Biochemist: The target is CcbP, a calcium-binding protein of the Anabaena type, from Sulfurovum sp. bin170, possibly just one domain.

Its sequence is: MSNQSRKDRIEDEVIVDCYDEEEVSTAWFYYLAENMTMPFNARIVGDRRVGSLEIGDIVEVIDVVTSLGNCRNYKAIVEVKKGETLFEIPLERIVSIDANEETYEMVEDWRYWCERF

The starting minibinder is: RRQREIMEIVRQLYEEFRNNPDLLEEYLQNFEEYFKKYFPGIKLKTSEILLYLIKERIERDKAAQ

How does the binder sit?

Structural biologist: Its first and fourth helices lie against the target helix spanning E22 to E34. Binder I6, I42, T46, I49, L50 and L53 gather around target F29 and Y30, while binder Q3 hydrogen-bonds to the target backbone. Binder R4, R11, R57 and R60 form salt bridges with target D17, E23, D20 and E22, respectively. All structures and binding changes here are computer predictions, not laboratory measurements.

Biochemist: What does T46->V do in the binder's fourth helix?

Structural biologist: It is predicted to strengthen binding. Threonine touches target F29 and hydrogen-bonds to target E34. Valine gives up that bond but touches both residues and adds target A33, suggesting that this spot suits a small nonpolar side chain. This becomes the best design so far, the base for further mutations.

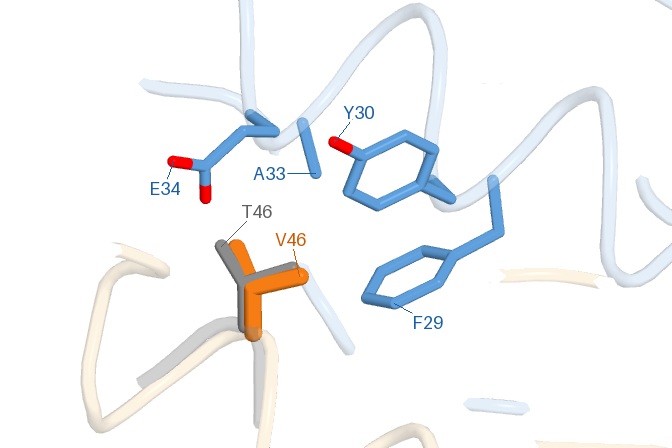
T46->V beside target F29, Y30, A33 and E34, with the old side chain gray, the new one orange and target residues blue. Each close-up shows one of several predicted models, with close polar atoms joined by dashes; the description keeps to bonds found in a majority of the models.

Biochemist: And M7->Y in the first helix?

Structural biologist: That is predicted to weaken binding, so M7 stays. Methionine rests against target E23, T26 and A27, whereas tyrosine misses A27. A flexible chain may follow this surface better than a rigid ring.

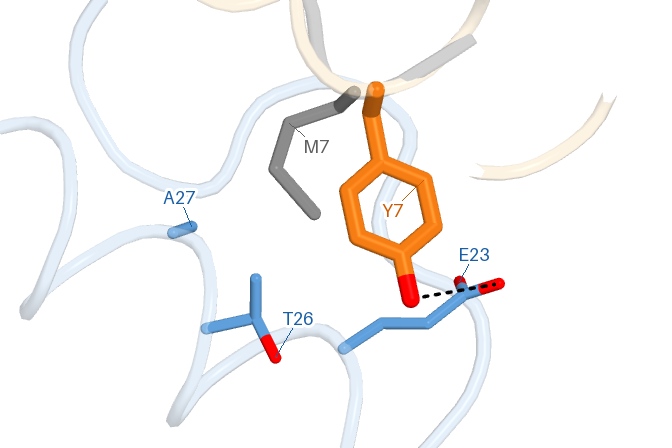
M7->Y with target E23, T26 and A27.

Biochemist: What about R1->G + Q3->R, at the binder's amino terminus?

Structural biologist: The pair is predicted to weaken binding greatly and is dropped. Glycine loses the salt bridge from binder R1 to target E102. Arginine replaces glutamine's hydrogen bonds to the backbone of target V14 and A27 with one to the backbone of target E13. Either mutation could be responsible.

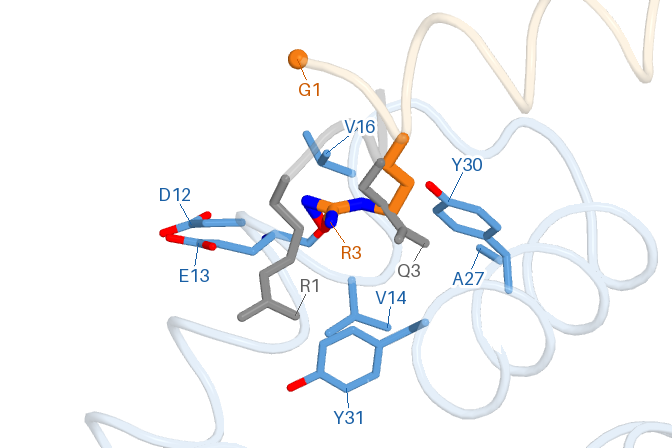
R1->G + Q3->R near target E13, V14, A27 and Y30.

Biochemist: How does K43->R + L53->F fare?

Structural biologist: Predicted binding is essentially unchanged, and neither is kept. In the loop before the fourth helix, arginine preserves most of lysine's contacts with target A33 and E34. Phenylalanine keeps leucine's contacts with target L68 and C71 and adds T26 and F29, but binder L50 loses touch with target Y30. Gains and losses may cancel.

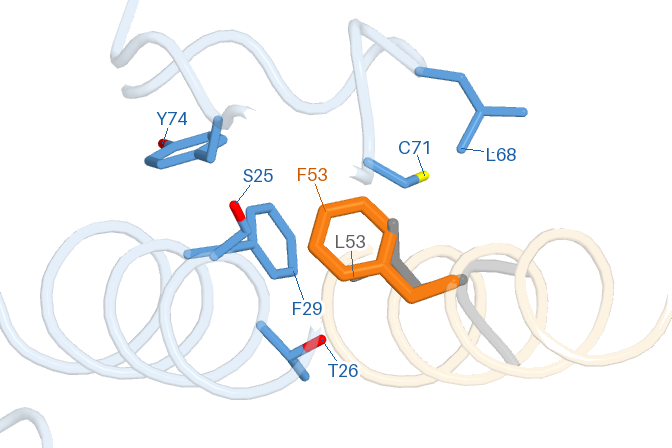
L53->F among target T26, F29, L68 and C71.

Biochemist: What happens with R1->N + I49->T?

Structural biologist: This variant is predicted to strengthen binding and becomes the best design so far. Asparagine gives up the salt bridge to target E102 and only grazes target D12. In the fourth helix, threonine retains isoleucine's packing against target F29 and L68 while adding a hydrogen bond to the backbone of target T66. That bond is a plausible explanation, though the two mutations aren't separated.

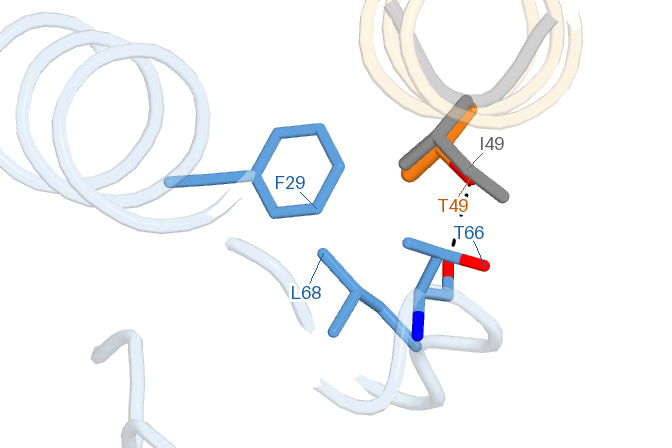
I49->T with target F29, T66 and L68.

Biochemist: And N1->H on that design?

Structural biologist: It leaves predicted binding about the same, so N1 stays. Histidine hydrogen-bonds to target E13, where asparagine hardly reached the target. A bond at an exposed chain end may be worth little.

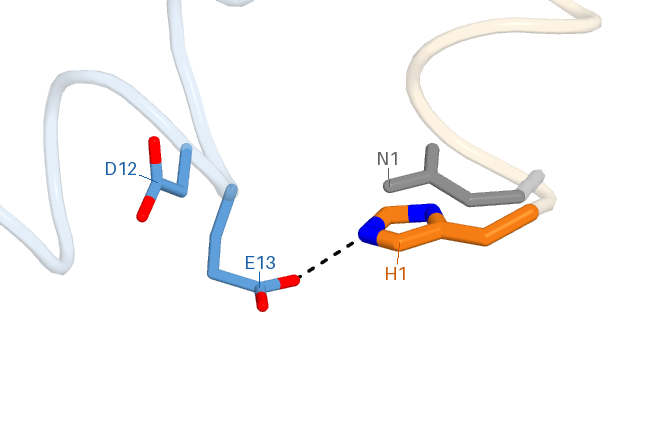
N1->H near target D12 and E13.

Biochemist: What does K43->R do alone?

Structural biologist: No real change in binding is predicted, and lysine remains. Arginine keeps the hydrogen bonds to target A33 and E34 and adds salt bridges with target E34 and D63. Both side chains are positive, so they may serve this acidic patch similarly.

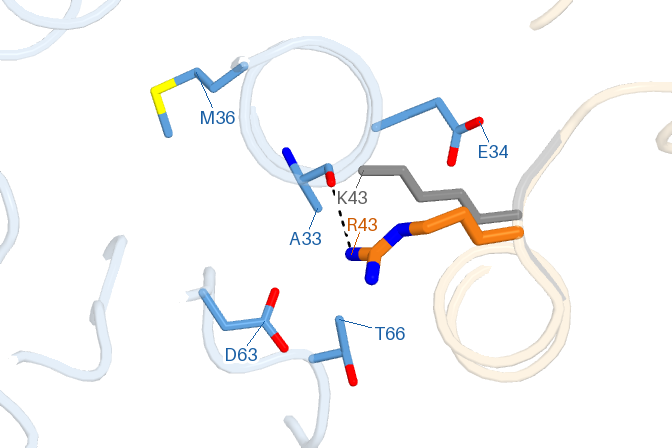
K43->R beside target A33, E34 and D63.

Biochemist: How about K43->D + L50->V?

Structural biologist: Together they are predicted to weaken binding sharply, and both are discarded. Aspartate loses lysine's hydrogen bond to the backbone of target A33 and brings negative charge near target E34. In the fourth helix, the shorter valine still touches target F29 but no longer reaches Y30. Both charge and lost packing could contribute.

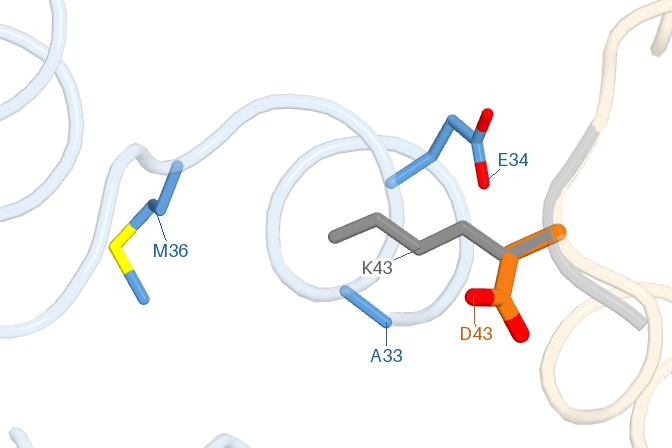
K43->D with target A33, E34 and M36.

Biochemist: What comes of R4->N + L53->E?

Structural biologist: Binding is predicted to weaken greatly, so neither carries forward. In the first helix, binder R4 lies against target V16 and pairs with target D17; asparagine loses the salt bridge and merely brushes V16. Glutamate still contacts target L68 and C71, but places a charge against largely nonpolar neighbours. Either could be costly.

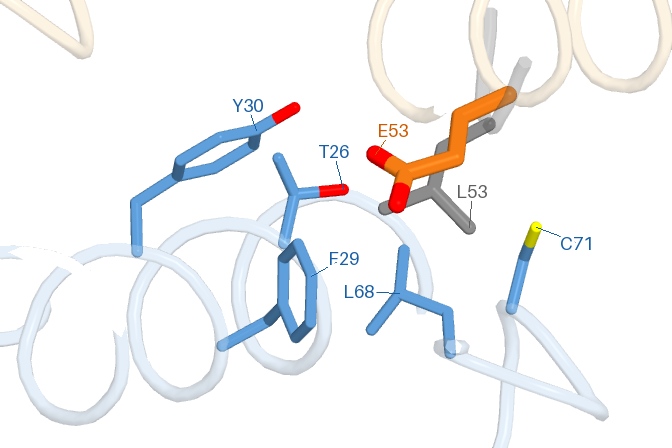
L53->E among target T26, F29, L68 and C71.

Biochemist: And K43->E + R57->F?

Structural biologist: That combination is predicted to weaken binding and is set aside. Glutamate loses the bond to target A33 and sits near the like charge of target E34. Phenylalanine, in the fourth helix, touches target E22 and C71 but cannot replace arginine's salt bridges with target D20 and E22. Binder R60 loses its bridge to E22 too. Both mutations make the binder more negative, which probably suits this acidic target poorly.

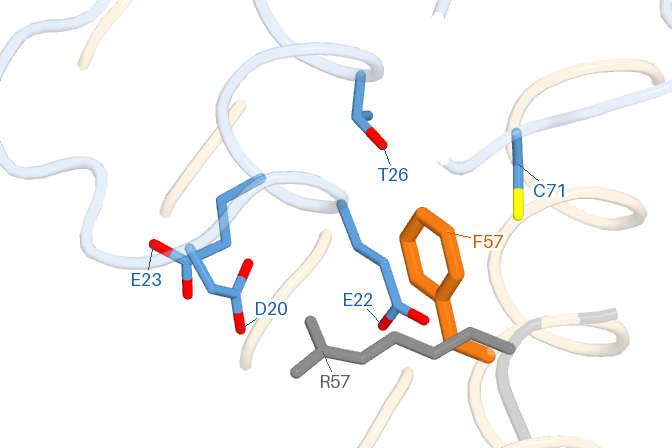
R57->F near target D20, E22 and C71.

Biochemist: What is the result for V46->W?

Structural biologist: Tryptophan is predicted to weaken binding substantially, so valine stays. It keeps valine's neighbours, reaches target T66 and hydrogen-bonds to the backbone of target A33. However, binder K43 loses its own bond to A33, and binder T49 loses contact with target L68. The large ring seems to gain contacts at its neighbours' expense.

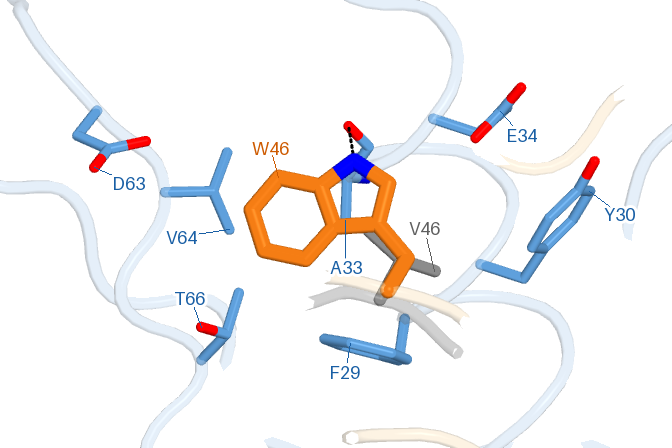
V46->W beside target F29, A33, E34 and T66.

Biochemist: What about I6->W + L50->Y, in the first and fourth helices?

Structural biologist: They are predicted to weaken binding by a wide margin and aren't retained. Tryptophan touches target Y30, as isoleucine does. Tyrosine keeps leucine's contacts with target F29 and Y30 and adds a hydrogen bond to the backbone of target T26. Meanwhile, binder M7 loses target T26 and binder V46 loses target F29, so one or both rings may crowd the interface.

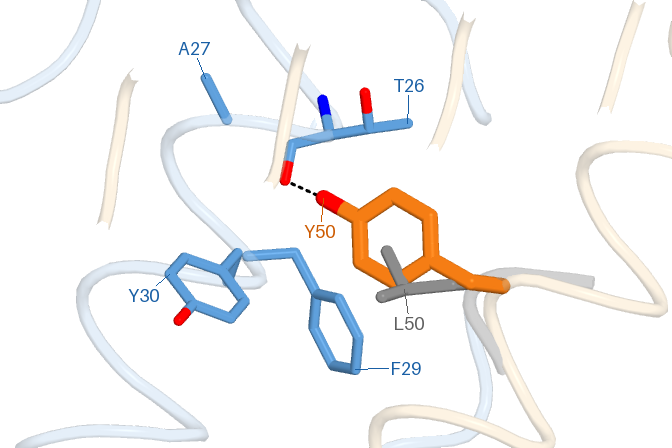
L50->Y with target T26, A27, F29 and Y30.

Biochemist: How does Q3->E turn out?

Structural biologist: It is predicted to weaken binding severely, and glutamine stays. Glutamate still touches target V14 and Y31 but loses the hydrogen bonds to the backbone of target V14 and A27. Despite the similar shape, it lacks glutamine's amide hydrogens to donate to backbone carbonyls, which likely matters here.

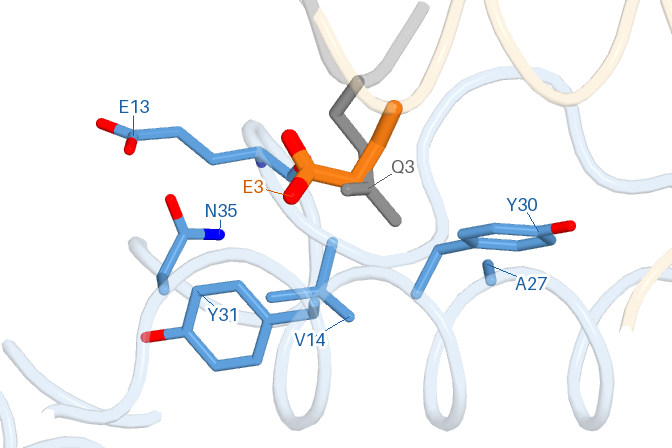
Q3->E among target V14, A27, Y30 and Y31.

Biochemist: And R4->Y?

Structural biologist: This is predicted to weaken binding greatly, so R4 is retained. Tyrosine cannot reproduce arginine's salt bridge with target D17, but the binder's modelled placement is too uncertain for contacts to explain the result.

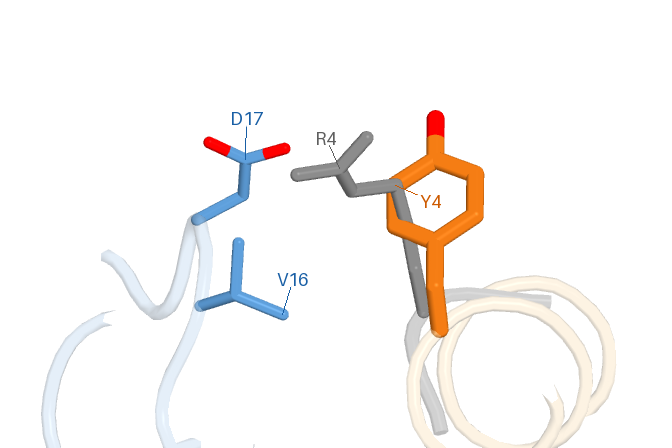
R4->Y with target V16 and D17.

Biochemist: What does N1->R + L53->M do?

Structural biologist: The pair is predicted to strengthen binding, making it the best design so far. Asparagine only skims target D12, and the restored arginine finds no stable partner. Methionine keeps leucine's contacts with target L68 and C71 and extends to target S25, T26 and F29. Its flexible chain may fill that space well, although arginine's added positive charge could also help.

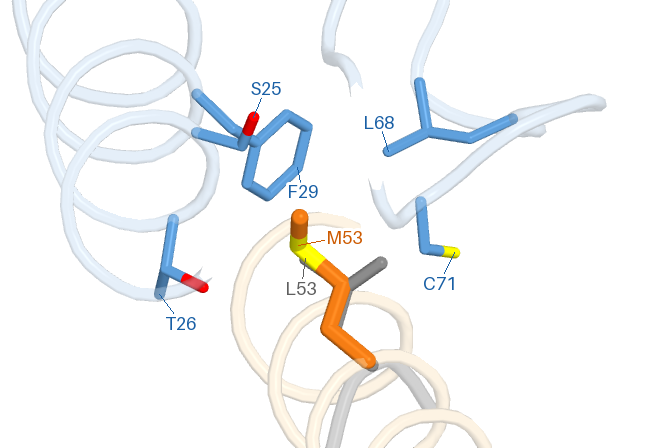
L53->M among target S25, T26, F29, L68 and C71.

Biochemist: And Q3->L + G41->R?

Structural biologist: Binding is predicted to weaken sharply, and neither is adopted. Leucine lies against target V14, A27 and Y30 but cannot make glutamine's hydrogen bonds. Binder loop position 41 scarcely reaches target E34 as either glycine or arginine. The lost bonds are the likelier cause, consistent with Q3->E, though this pair doesn't isolate them.

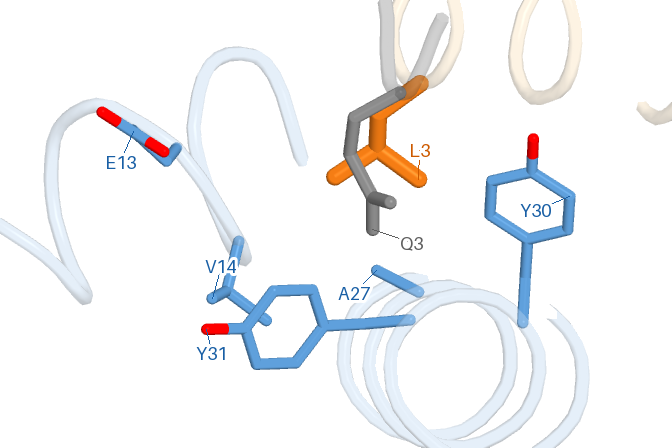
Q3->L beside target V14, A27 and Y30.

Biochemist: Which design is best overall?

Structural biologist: The one carrying T46->V + I49->T + L53->M, with position 1 back to its original arginine. Together these mutations are predicted to strengthen binding greatly over the start, and the interface is modelled with confidence.

Its sequence is: RRQREIMEIVRQLYEEFRNNPDLLEEYLQNFEEYFKKYFPGIKLKVSETLLYMIKERIERDKAAQ

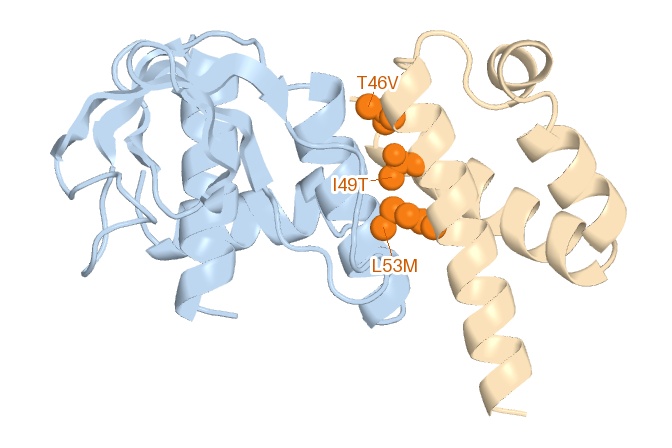
The whole final complex, with the target pale blue, the binder pale orange and side chains that differ from the start as orange spheres.

Biochemist: So what does this target want from a binder?

Structural biologist: The predictions favor moderately sized nonpolar side chains over target T26, F29 and Y30, supplied by binder I6, M7, I42, L50 and a compact V46. The best design also has binder T49, which combines packing with a hydrogen bond to the target backbone, and a flexible M53, though each arrived alongside another mutation.

Around that core, they favor an amide at binder position 3 to bond with the target backbone, and positive side chains facing the target's acidic residues: binder R4, R57, and lysine or arginine at 43. Binder R11 and R60 also form salt bridges but are never varied.

They argue against replacing binder Q3 or R4 and against large rings at binder positions 7 and 46. On the less certain evidence of paired mutations, they also disfavor rings at 6, 50 and 57, a shorter side chain at 50, and acids at 43 and 53. An extra contact seems worth little if it displaces those its neighbours already make.